Redesigning a minibinder for a RyR domain-containing protein, one round of substitutions at a time

The target is a RyR domain-containing protein from Bacteroidales, possibly one domain of a longer chain.

Target sequence: MKNIDLSKLMLPLELEELKELMAEEVHDTWAASRISEGWRYGTERNDQFKTHPCLVSYNELPEYEKEYDRRTALNTLRLIMDCGFEIKKIR

Starting minibinder, 87 residues: SRAERLYKKLRSLYGDFIAITLLSDTTARVRYVDVNTDEVIEKEANVDSASELFDFLLTINTQYSLYKRYGGSPEHERKLREVLAEQ

Backbone model:
Amino acid sequence: MKNIDLSKLMLPLELEELKELMAEEVHDTWAASRISEGWRYGTERNDQFKTHPCLVSYNELPEYEKEYDRRTALNTLRLIMDCGFEIKKIR
Amino acid sequence: SRAERLYKKLRSLYGDFIAITLLSDTTARVRYVDVNTDEVIEKEANVDSASELFDFLLTINTQYSLYKRYGGSPEHERKLREVLAEQ
Repeated sequence: MKNIDLSKLMLPLELEELKELMAEEVHDTWAASRISEGWRYGTERNDQFKTHPCLVSYNELPEYEKEYDRRTALNTLRLIMDCGFEIKKIR
Repeated sequence: SRAERLYKKLRSLYGDFIAITLLSDTTARVRYVDVNTDEVIEKEANVDSASELFDFLLTINTQYSLYKRYGGSPEHERKLREVLAEQ
């Protein structure tokens, strides 16, 4: 069943912040790795010339690109909680 | 068991990206191709350990997000087919 809309799940405010931090870290880690291998920003992905349109800062990504990372973070938090754990911000 | 529920969930969510195996009632193993290095990675977790489970799930979701968003190289795609065929 793929009709469940996980984007409508309410998270406590502190987990919304964690979700955003996780999304940014995923992007930044990927971008740093690509740049270290010689990739550069380009308007289209080109493996021969090593260009990718997402090689910008996380904050410069379009919202729909950020939403991909946010959905992945939400799914991770859901799986942890589905396994019987709670996640609490302590600072 | 918790391991069986996790196995079924991960197969449902990531079955076109990872090869996942139950090693026991408490241990799961994943094989995948690292999006950044094109290396085949094998990782195991005791699903009753909060730290191992967290690391396991974060790793899988991070790799999946990278793959879906940025795509794999031709070498990644070849290795991925091999990993998935081994199940």

Every structure and every verdict below was computed, and no binding was measured.

We evaluated L57W/Y70S against the starting design, which was the current lead. This design was predicted to bind more weakly. Both positions lie on the binder's second helix, where one substitution replaced a leucine with a larger aromatic and the other cut a tyrosine down to a small polar serine. Neither design settled into a reliable modelled pose, so there were no contacts to explain the drop. The starting design remained the lead.

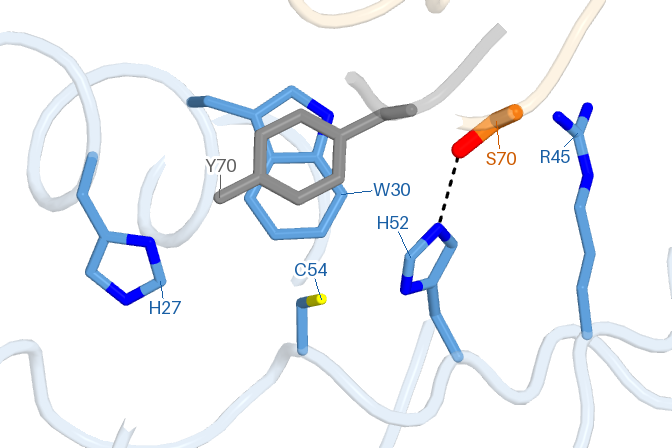
Close-up of Y70S, with the old side chain in gray, the new one in orange and target residues H27, W30, R45, H52 and C54 in blue. Throughout, dashed lines are the polar contacts of just the one model drawn; a bond that most other predictions lack is treated as absent in the text.

The L57Q/L58Q design would be expected to show weaker predicted binding than the current lead. These neighbors on helix 2 both went from greasy leucine to polar glutamine. The loss of two hydrophobic side chains may have hurt, but without a dependable pose on either side of the comparison that is only a guess. Neither substitution was kept.

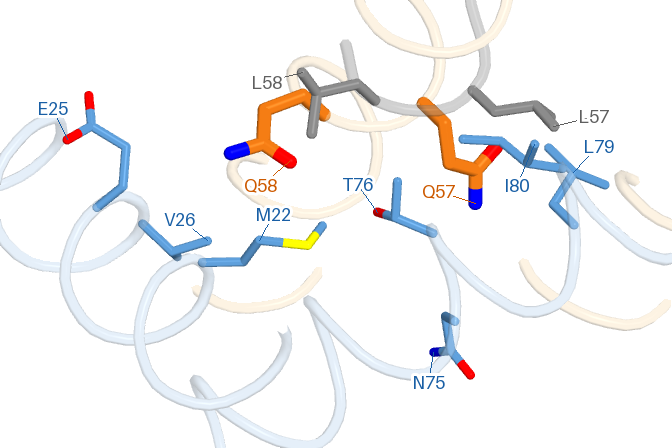
Close-up of L57Q and L58Q, with target residues M22, E25, V26, N75, T76, L79 and I80.

The L10D/N61Y design was scored against the current lead, and its predicted binding was judged worse. L10D put a negative charge on helix 1 in place of a leucine, while N61Y put a bulky aromatic on helix 2 in place of an asparagine. Again the model offered no trustworthy contacts, so the two effects could not be separated. The starting design stayed in front.

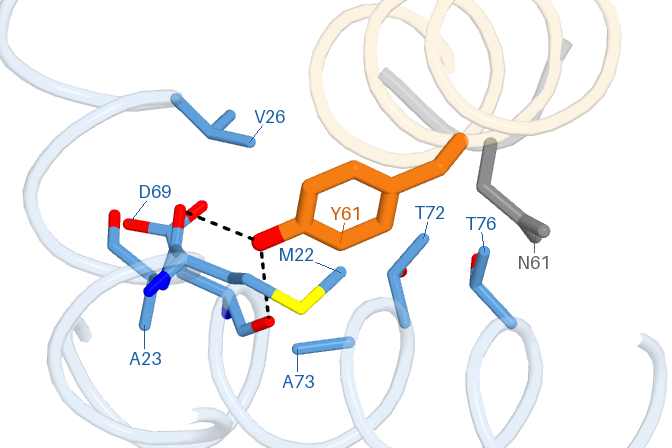
Close-up of N61Y, with target residues M22, A23, V26, D69, T72, A73 and T76.

It would seem from the predictions that L58W/S73H left affinity for the target far higher. With this pair, the design gained a confident modelled pose. W58, on helix 2, packed against the target's M22, E25, V26 and T76, while H73, in a loop, held no lasting contact. A broad aromatic side chain plausibly suits this partly nonpolar patch, though the two substitutions were never tested apart. Both were carried forward in the new lead.

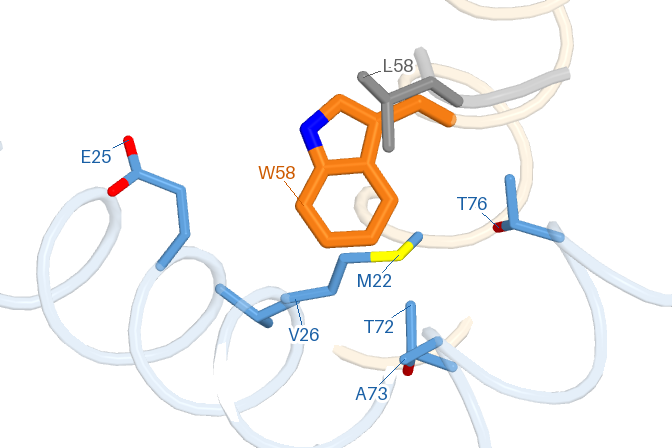
Close-up of L58W, with target residues M22, E25, V26, T72, A73 and T76.

We evaluated L13A/R69E. This design was predicted to bind far more weakly than the current lead. In the lead, the binder's R69 on helix 2 formed salt bridges with the target's E65 and D69 and packed on Y68. E69 still lay against Y68, but it brought a negative charge up to two others, and that repulsion is a likely contributor. On helix 1, L13 had only grazed the target's L79, and A13 lost even that. Both substitutions were dropped.

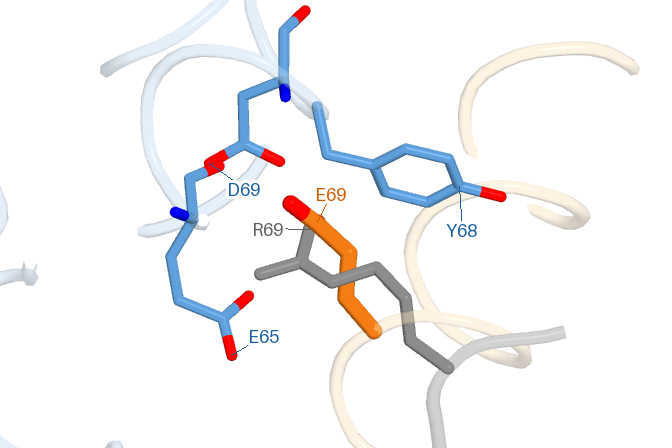
Close-up of R69E, with target residues E65, Y68 and D69.

The A50W/F54K design would be expected to show weaker predicted binding than the current lead. Both positions are on helix 2. W50 extended the contact A50 had made with the target's F85 to include I80. K54, however, gave up all the packing of F54 against M22, T76 and I80. A charged lysine is probably a poor replacement for an aromatic ring there, and the extra contact from W50 did not make up the difference. The lead was unchanged.

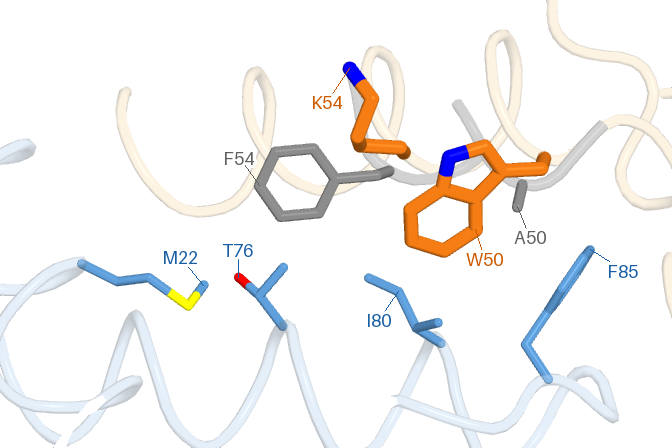
Close-up of A50W and F54K, with target residues M22, T76, I80 and F85.

The R69H/Y70N design was scored against the current lead, and its predicted binding was judged far worse. H69 lost both salt bridges. In their place it had a hydrogen bond to the target's E65, packing on W30 and a bond to H52 through its own backbone. Y70 had packed on W30 and H52; N70 instead hydrogen-bonded to W30 and R34 and packed on R34. The backbone bond from position 70 to R45 survived. Losing the salt bridges may have mattered, but Y70N changed alongside it. Neither substitution was kept.

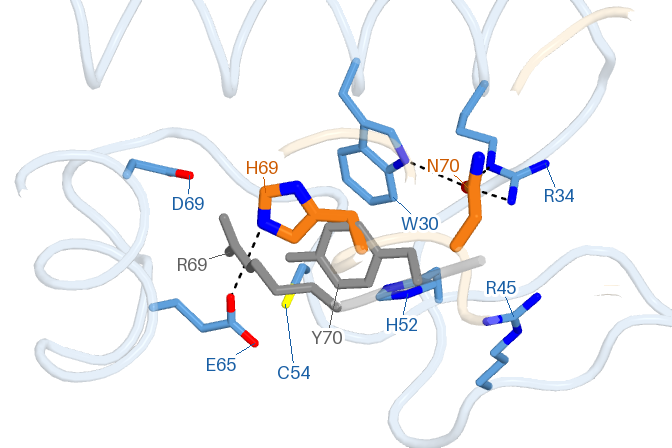
Close-up of Y70N and R69H, with target residues W30, R34, R45, H52, C54, E65 and D69.

It would seem from the predictions that L66Y/R69K left affinity for the target higher. L66, on helix 2, had packed on the target's W30. Y66 kept that contact, added packing on V26, and used its side chain to hydrogen-bond to V26's backbone. K69 preserved the positive charge and both salt bridges, to E65 and D69. The added contacts of Y66 are the likelier source of the gain, although F54 lost its packing on M22. Both substitutions joined the lead.

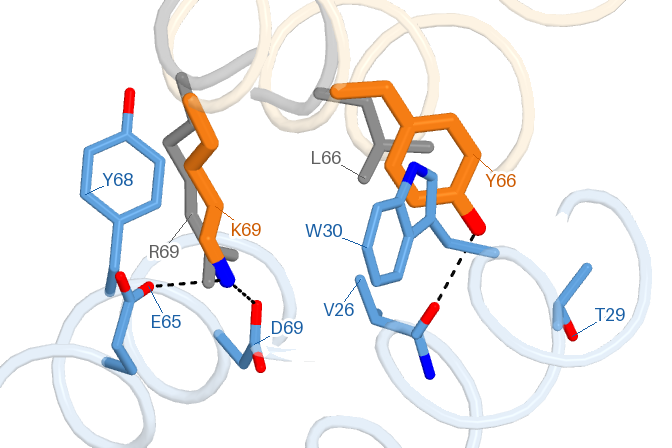
Close-up of R69K and L66Y, with target residues V26, T29, W30, E65, Y68 and D69.

We evaluated I20F/K69R. This design was predicted to bind about as strongly as the current lead. Position 20, on the first strand, held no lasting contact with the target as either isoleucine or phenylalanine. R69 kept the salt bridges to E65 and D69 and the packing on Y68, and its side chain added a hydrogen bond to E65's backbone. With the positive charge retained, a similar result is unsurprising. The lead kept I20 and K69.

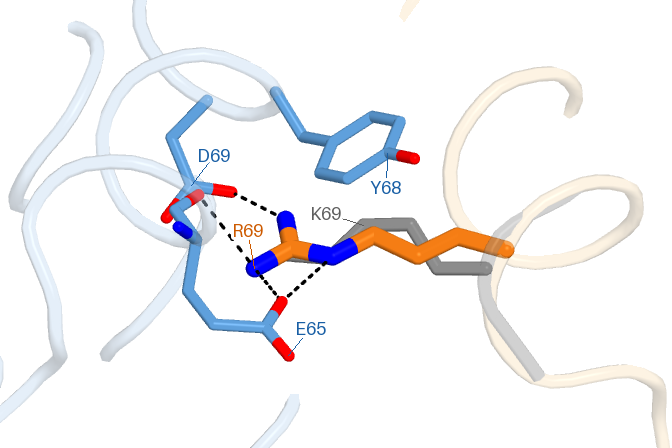
Close-up of K69R, with target residues E65, Y68 and D69.

The T62V/K69L design would be expected to show far weaker predicted binding than the current lead. At position 62 on helix 2, threonine and valine alike only brushed the target's V26 and T72. L69 still packed on E65 and Y68 but could not form the salt bridges to E65 and D69. An uncharged side chain facing two acids is the probable weakness, though T62V was present too. Both substitutions were set aside.

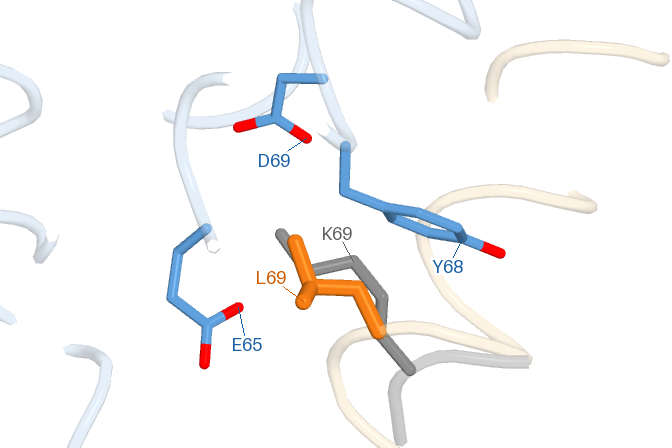
Close-up of K69L, with target residues E65, Y68 and D69.

The F17I/K69R design was scored against the current lead, and its predicted binding was judged better. R69 again held both salt bridges, packed on Y68 and bonded to E65's backbone. Position 17, in a loop, had no lasting target contact before or after. Elsewhere, Y14 came to pack on L79, and N61 exchanged a hydrogen bond to T76 for packing on N75. The contacts do not show what F17I contributed, and K69R had earlier made little difference alongside I20F. Both substitutions were carried forward, returning position 69 to its original arginine.

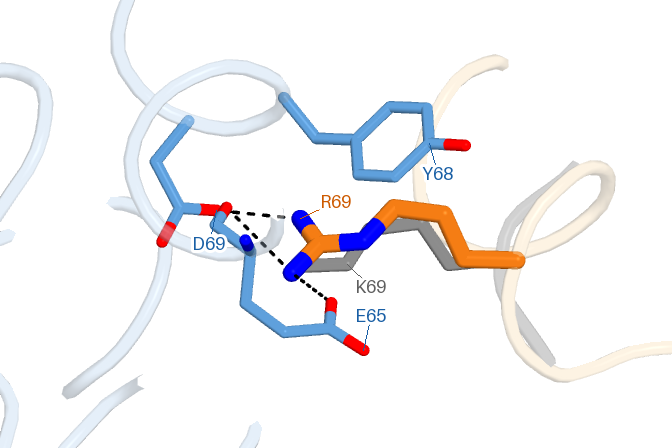
Close-up of K69R, with target residues E65, Y68 and D69.

It would seem from the predictions that L10Y/R69I left affinity for the target far lower. The design no longer had a dependable modelled pose, so its new contacts could not be read. In the lead, L10 on helix 1 had merely grazed the target's L79, whereas R69 had bridged E65 and D69. Isoleucine cannot supply that charge, which may explain part of the fall. The lead stood.

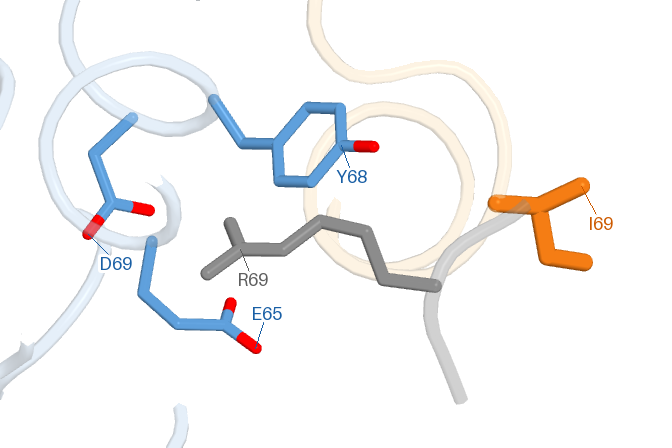
Close-up of R69I, with target residues E65, Y68 and D69.

We evaluated V35R/L53I. This design was predicted to bind more weakly than the current lead. V35, in a loop, had lightly touched the target's W30 and R34; R35 placed a positive charge near R34 and R45, where repulsion is plausible. On helix 2, I53 packed on C83 and F85 just as L53 had. N36 also lost its hydrogen bond to R34, and T62 its packing on V26. Neither substitution was adopted.

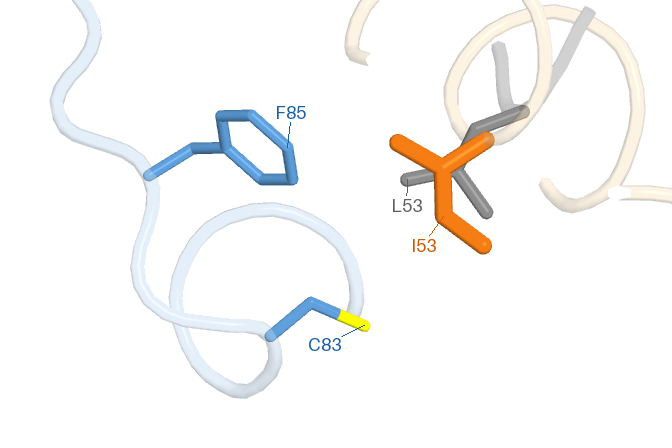
Close-up of L53I, with target residues C83 and F85.

The L10F/L57H design would be expected to show far weaker predicted binding than the current lead. F10 packed more firmly on the target's L79 than L10 had. H57 also packed on L79, along with N75 and T76, and hydrogen-bonded to T76, but it lost L57's contact with I80. Y14 came away from L79, while N61 traded its packing on N75 for hydrogen bonds to T76 and the backbone of T72. Several contacts were gained, so the contact list alone does not account for so large a drop. The lead held.

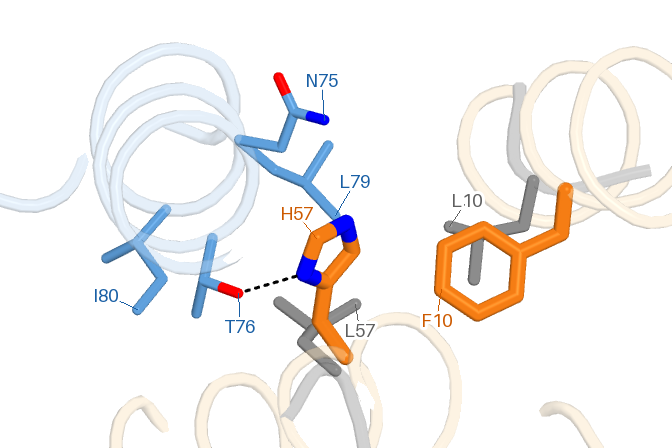
Close-up of L57H and L10F, with target residues N75, T76, L79 and I80.

The N36P/N61L design was scored against the current lead, and its predicted binding was judged worse. N36, in a loop, had hydrogen-bonded to the target's W30, S33 and R34. P36 kept packing on S33 and a bond from its own backbone to R34, but proline has no polar side chain to replace the rest. L61, on helix 2, broadened its packing from N75 to T76 and L79, while Y14 lost L79. The lost hydrogen bonds are a reasonable suspect. Both substitutions were left out.

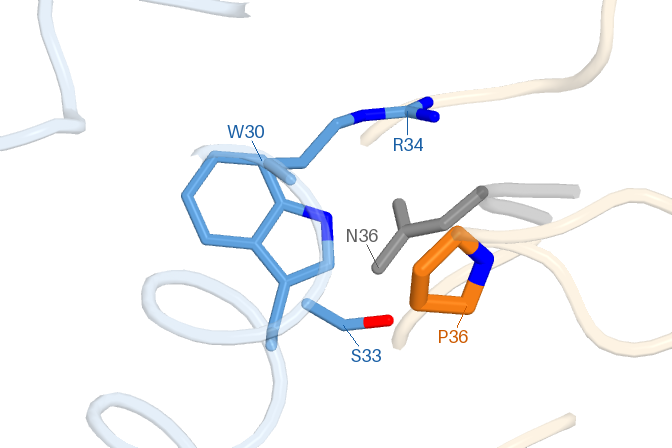
Close-up of N36P, with target residues W30, S33 and R34.

It would seem from the predictions that L6I/L57N left affinity for the target far lower. On helix 1, I6 lost the packing L6 had made on C83. On helix 2, N57 held on to L79 but not I80, consistent with a polar side chain suiting this greasy spot poorly. Y14 also lost L79, and N61 moved from N75 to T72. With both leucines changed at once, the blame could not be divided. Neither substitution was retained.

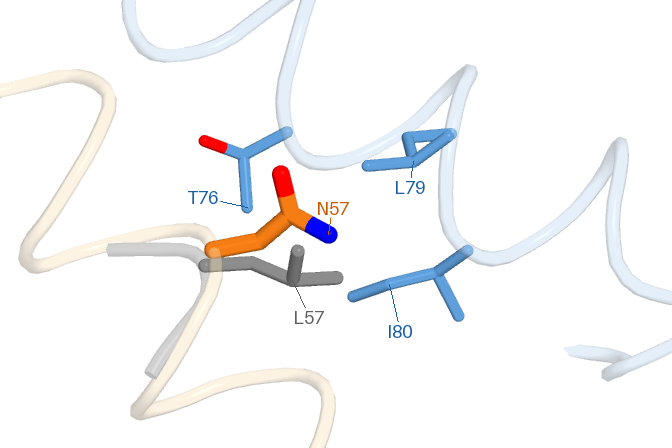
Close-up of L57N, with target residues T76, L79 and I80.

We evaluated I20F/Y66H. This design was predicted to bind far more weakly than the current lead. F20 again made no lasting contact. H66 kept the side-chain hydrogen bond to V26's backbone and packed on V26, T29 and W30, so its own contacts do not explain the fall. The losses lay elsewhere: N36 dropped its hydrogen bonds to S33 and R34, and Y14 its packing on L79. The lead kept Y66.

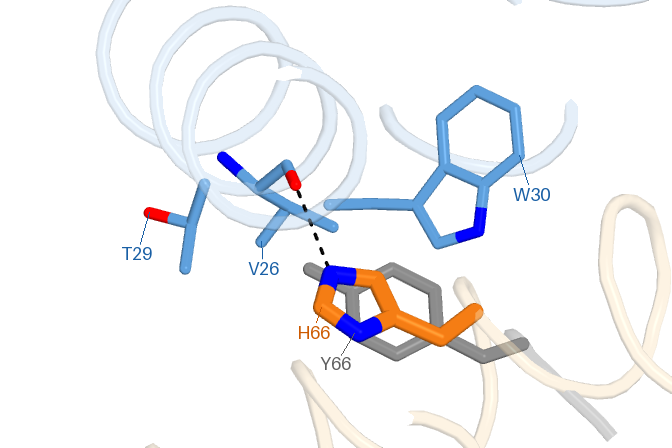
Close-up of Y66H, with target residues V26, T29 and W30.

The K9R/S49D design would be expected to show predicted binding about on par with the current lead. On helix 1, R9 packed on the target's L79 and formed a salt bridge with D82, exactly as K9 had. In a loop, neither S49 nor D49 held a lasting contact. Keeping the positive charge beside D82 probably preserved the interaction. With no predicted gain, the lead was left as it was.

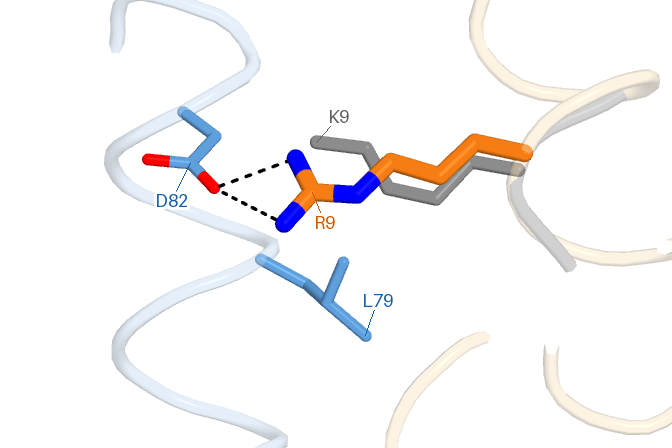
Close-up of K9R, with target residues L79 and D82.

The L10R/R69K design was scored against the current lead, and its predicted binding was judged far worse. The modelled binder shifted on the target. R10 only brushed the target's I4, and K69 kept its salt bridge to D69 but not to E65. R2's hydrogen bond to the backbone of C83, L6's packing on C83 and K9's salt bridge to D82 all disappeared. Lysine at 69 had featured in an earlier lead, so L10R may be the greater problem, but the pair was not separated. Neither substitution was kept.

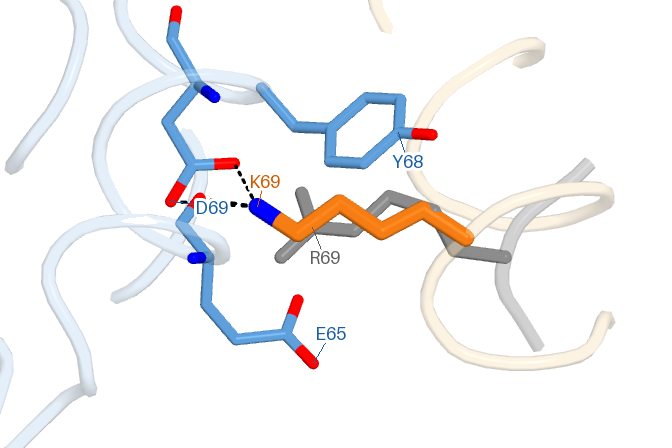
Close-up of R69K, with target residues E65, Y68 and D69.

The overall best was therefore the F17I/K69R design, which differs from the start by F17I, L58W, L66Y and S73H and was predicted to bind far more strongly than it.

Final design: SRAERLYKKLRSLYGDIIAITLLSDTTARVRYVDVNTDEVIEKEANVDSASELFDFLWTINTQYSYYKRYGGHPEHERKLREVLAEQ

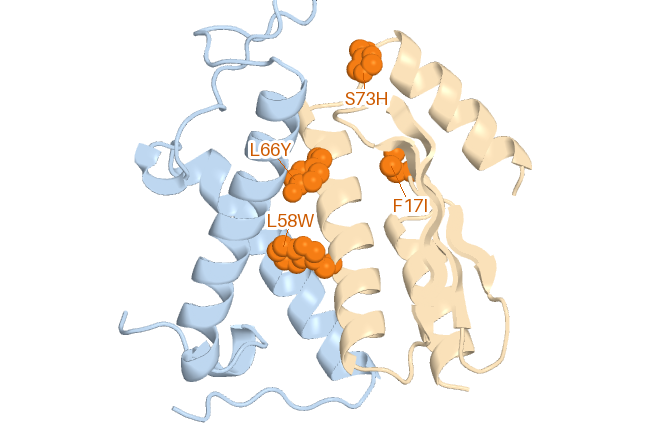
The whole final complex, with the target in pale blue, the binder in pale orange and the side chains that differ from the start as orange spheres.

What does this target want from a binder? The predictions favor a second helix that carries most of the interface. Position 69 needs a positive charge to meet the target's E65 and D69: arginine and lysine both appeared in leading designs, while glutamate, histidine, leucine and isoleucine all came in designs predicted to fare far worse. Position 58 favors tryptophan over M22, E25, V26 and T76, and position 66 favors tyrosine against V26 and W30. Both arrived with partner substitutions, so their individual shares remain uncertain.

Around L79, I80, C83 and F85, the predictions favor hydrophobic side chains, supplied by L6, L53, F54 and L57. Bulk is no guarantee, since tryptophan at 57 also came in a losing design, though paired with Y70S. Y70 looks best kept for its packing on W30, H52 and C54, and N36 for its hydrogen bonds to W30, S33 and R34, though neither was ever changed alone. At position 9, either lysine or arginine can pair with D82.

The predictions advise against negative or uncharged side chains facing E65 and D69 and, more tentatively, against extra positive charge near R34 and R45 and lysine in place of F54. Replacing L10 also looks risky: aspartate, tyrosine, phenylalanine and arginine all came in losing designs, though always with a second substitution. Finally, F17I and S73H belong to the best design without any lasting target contact, so what they contribute is still an open question.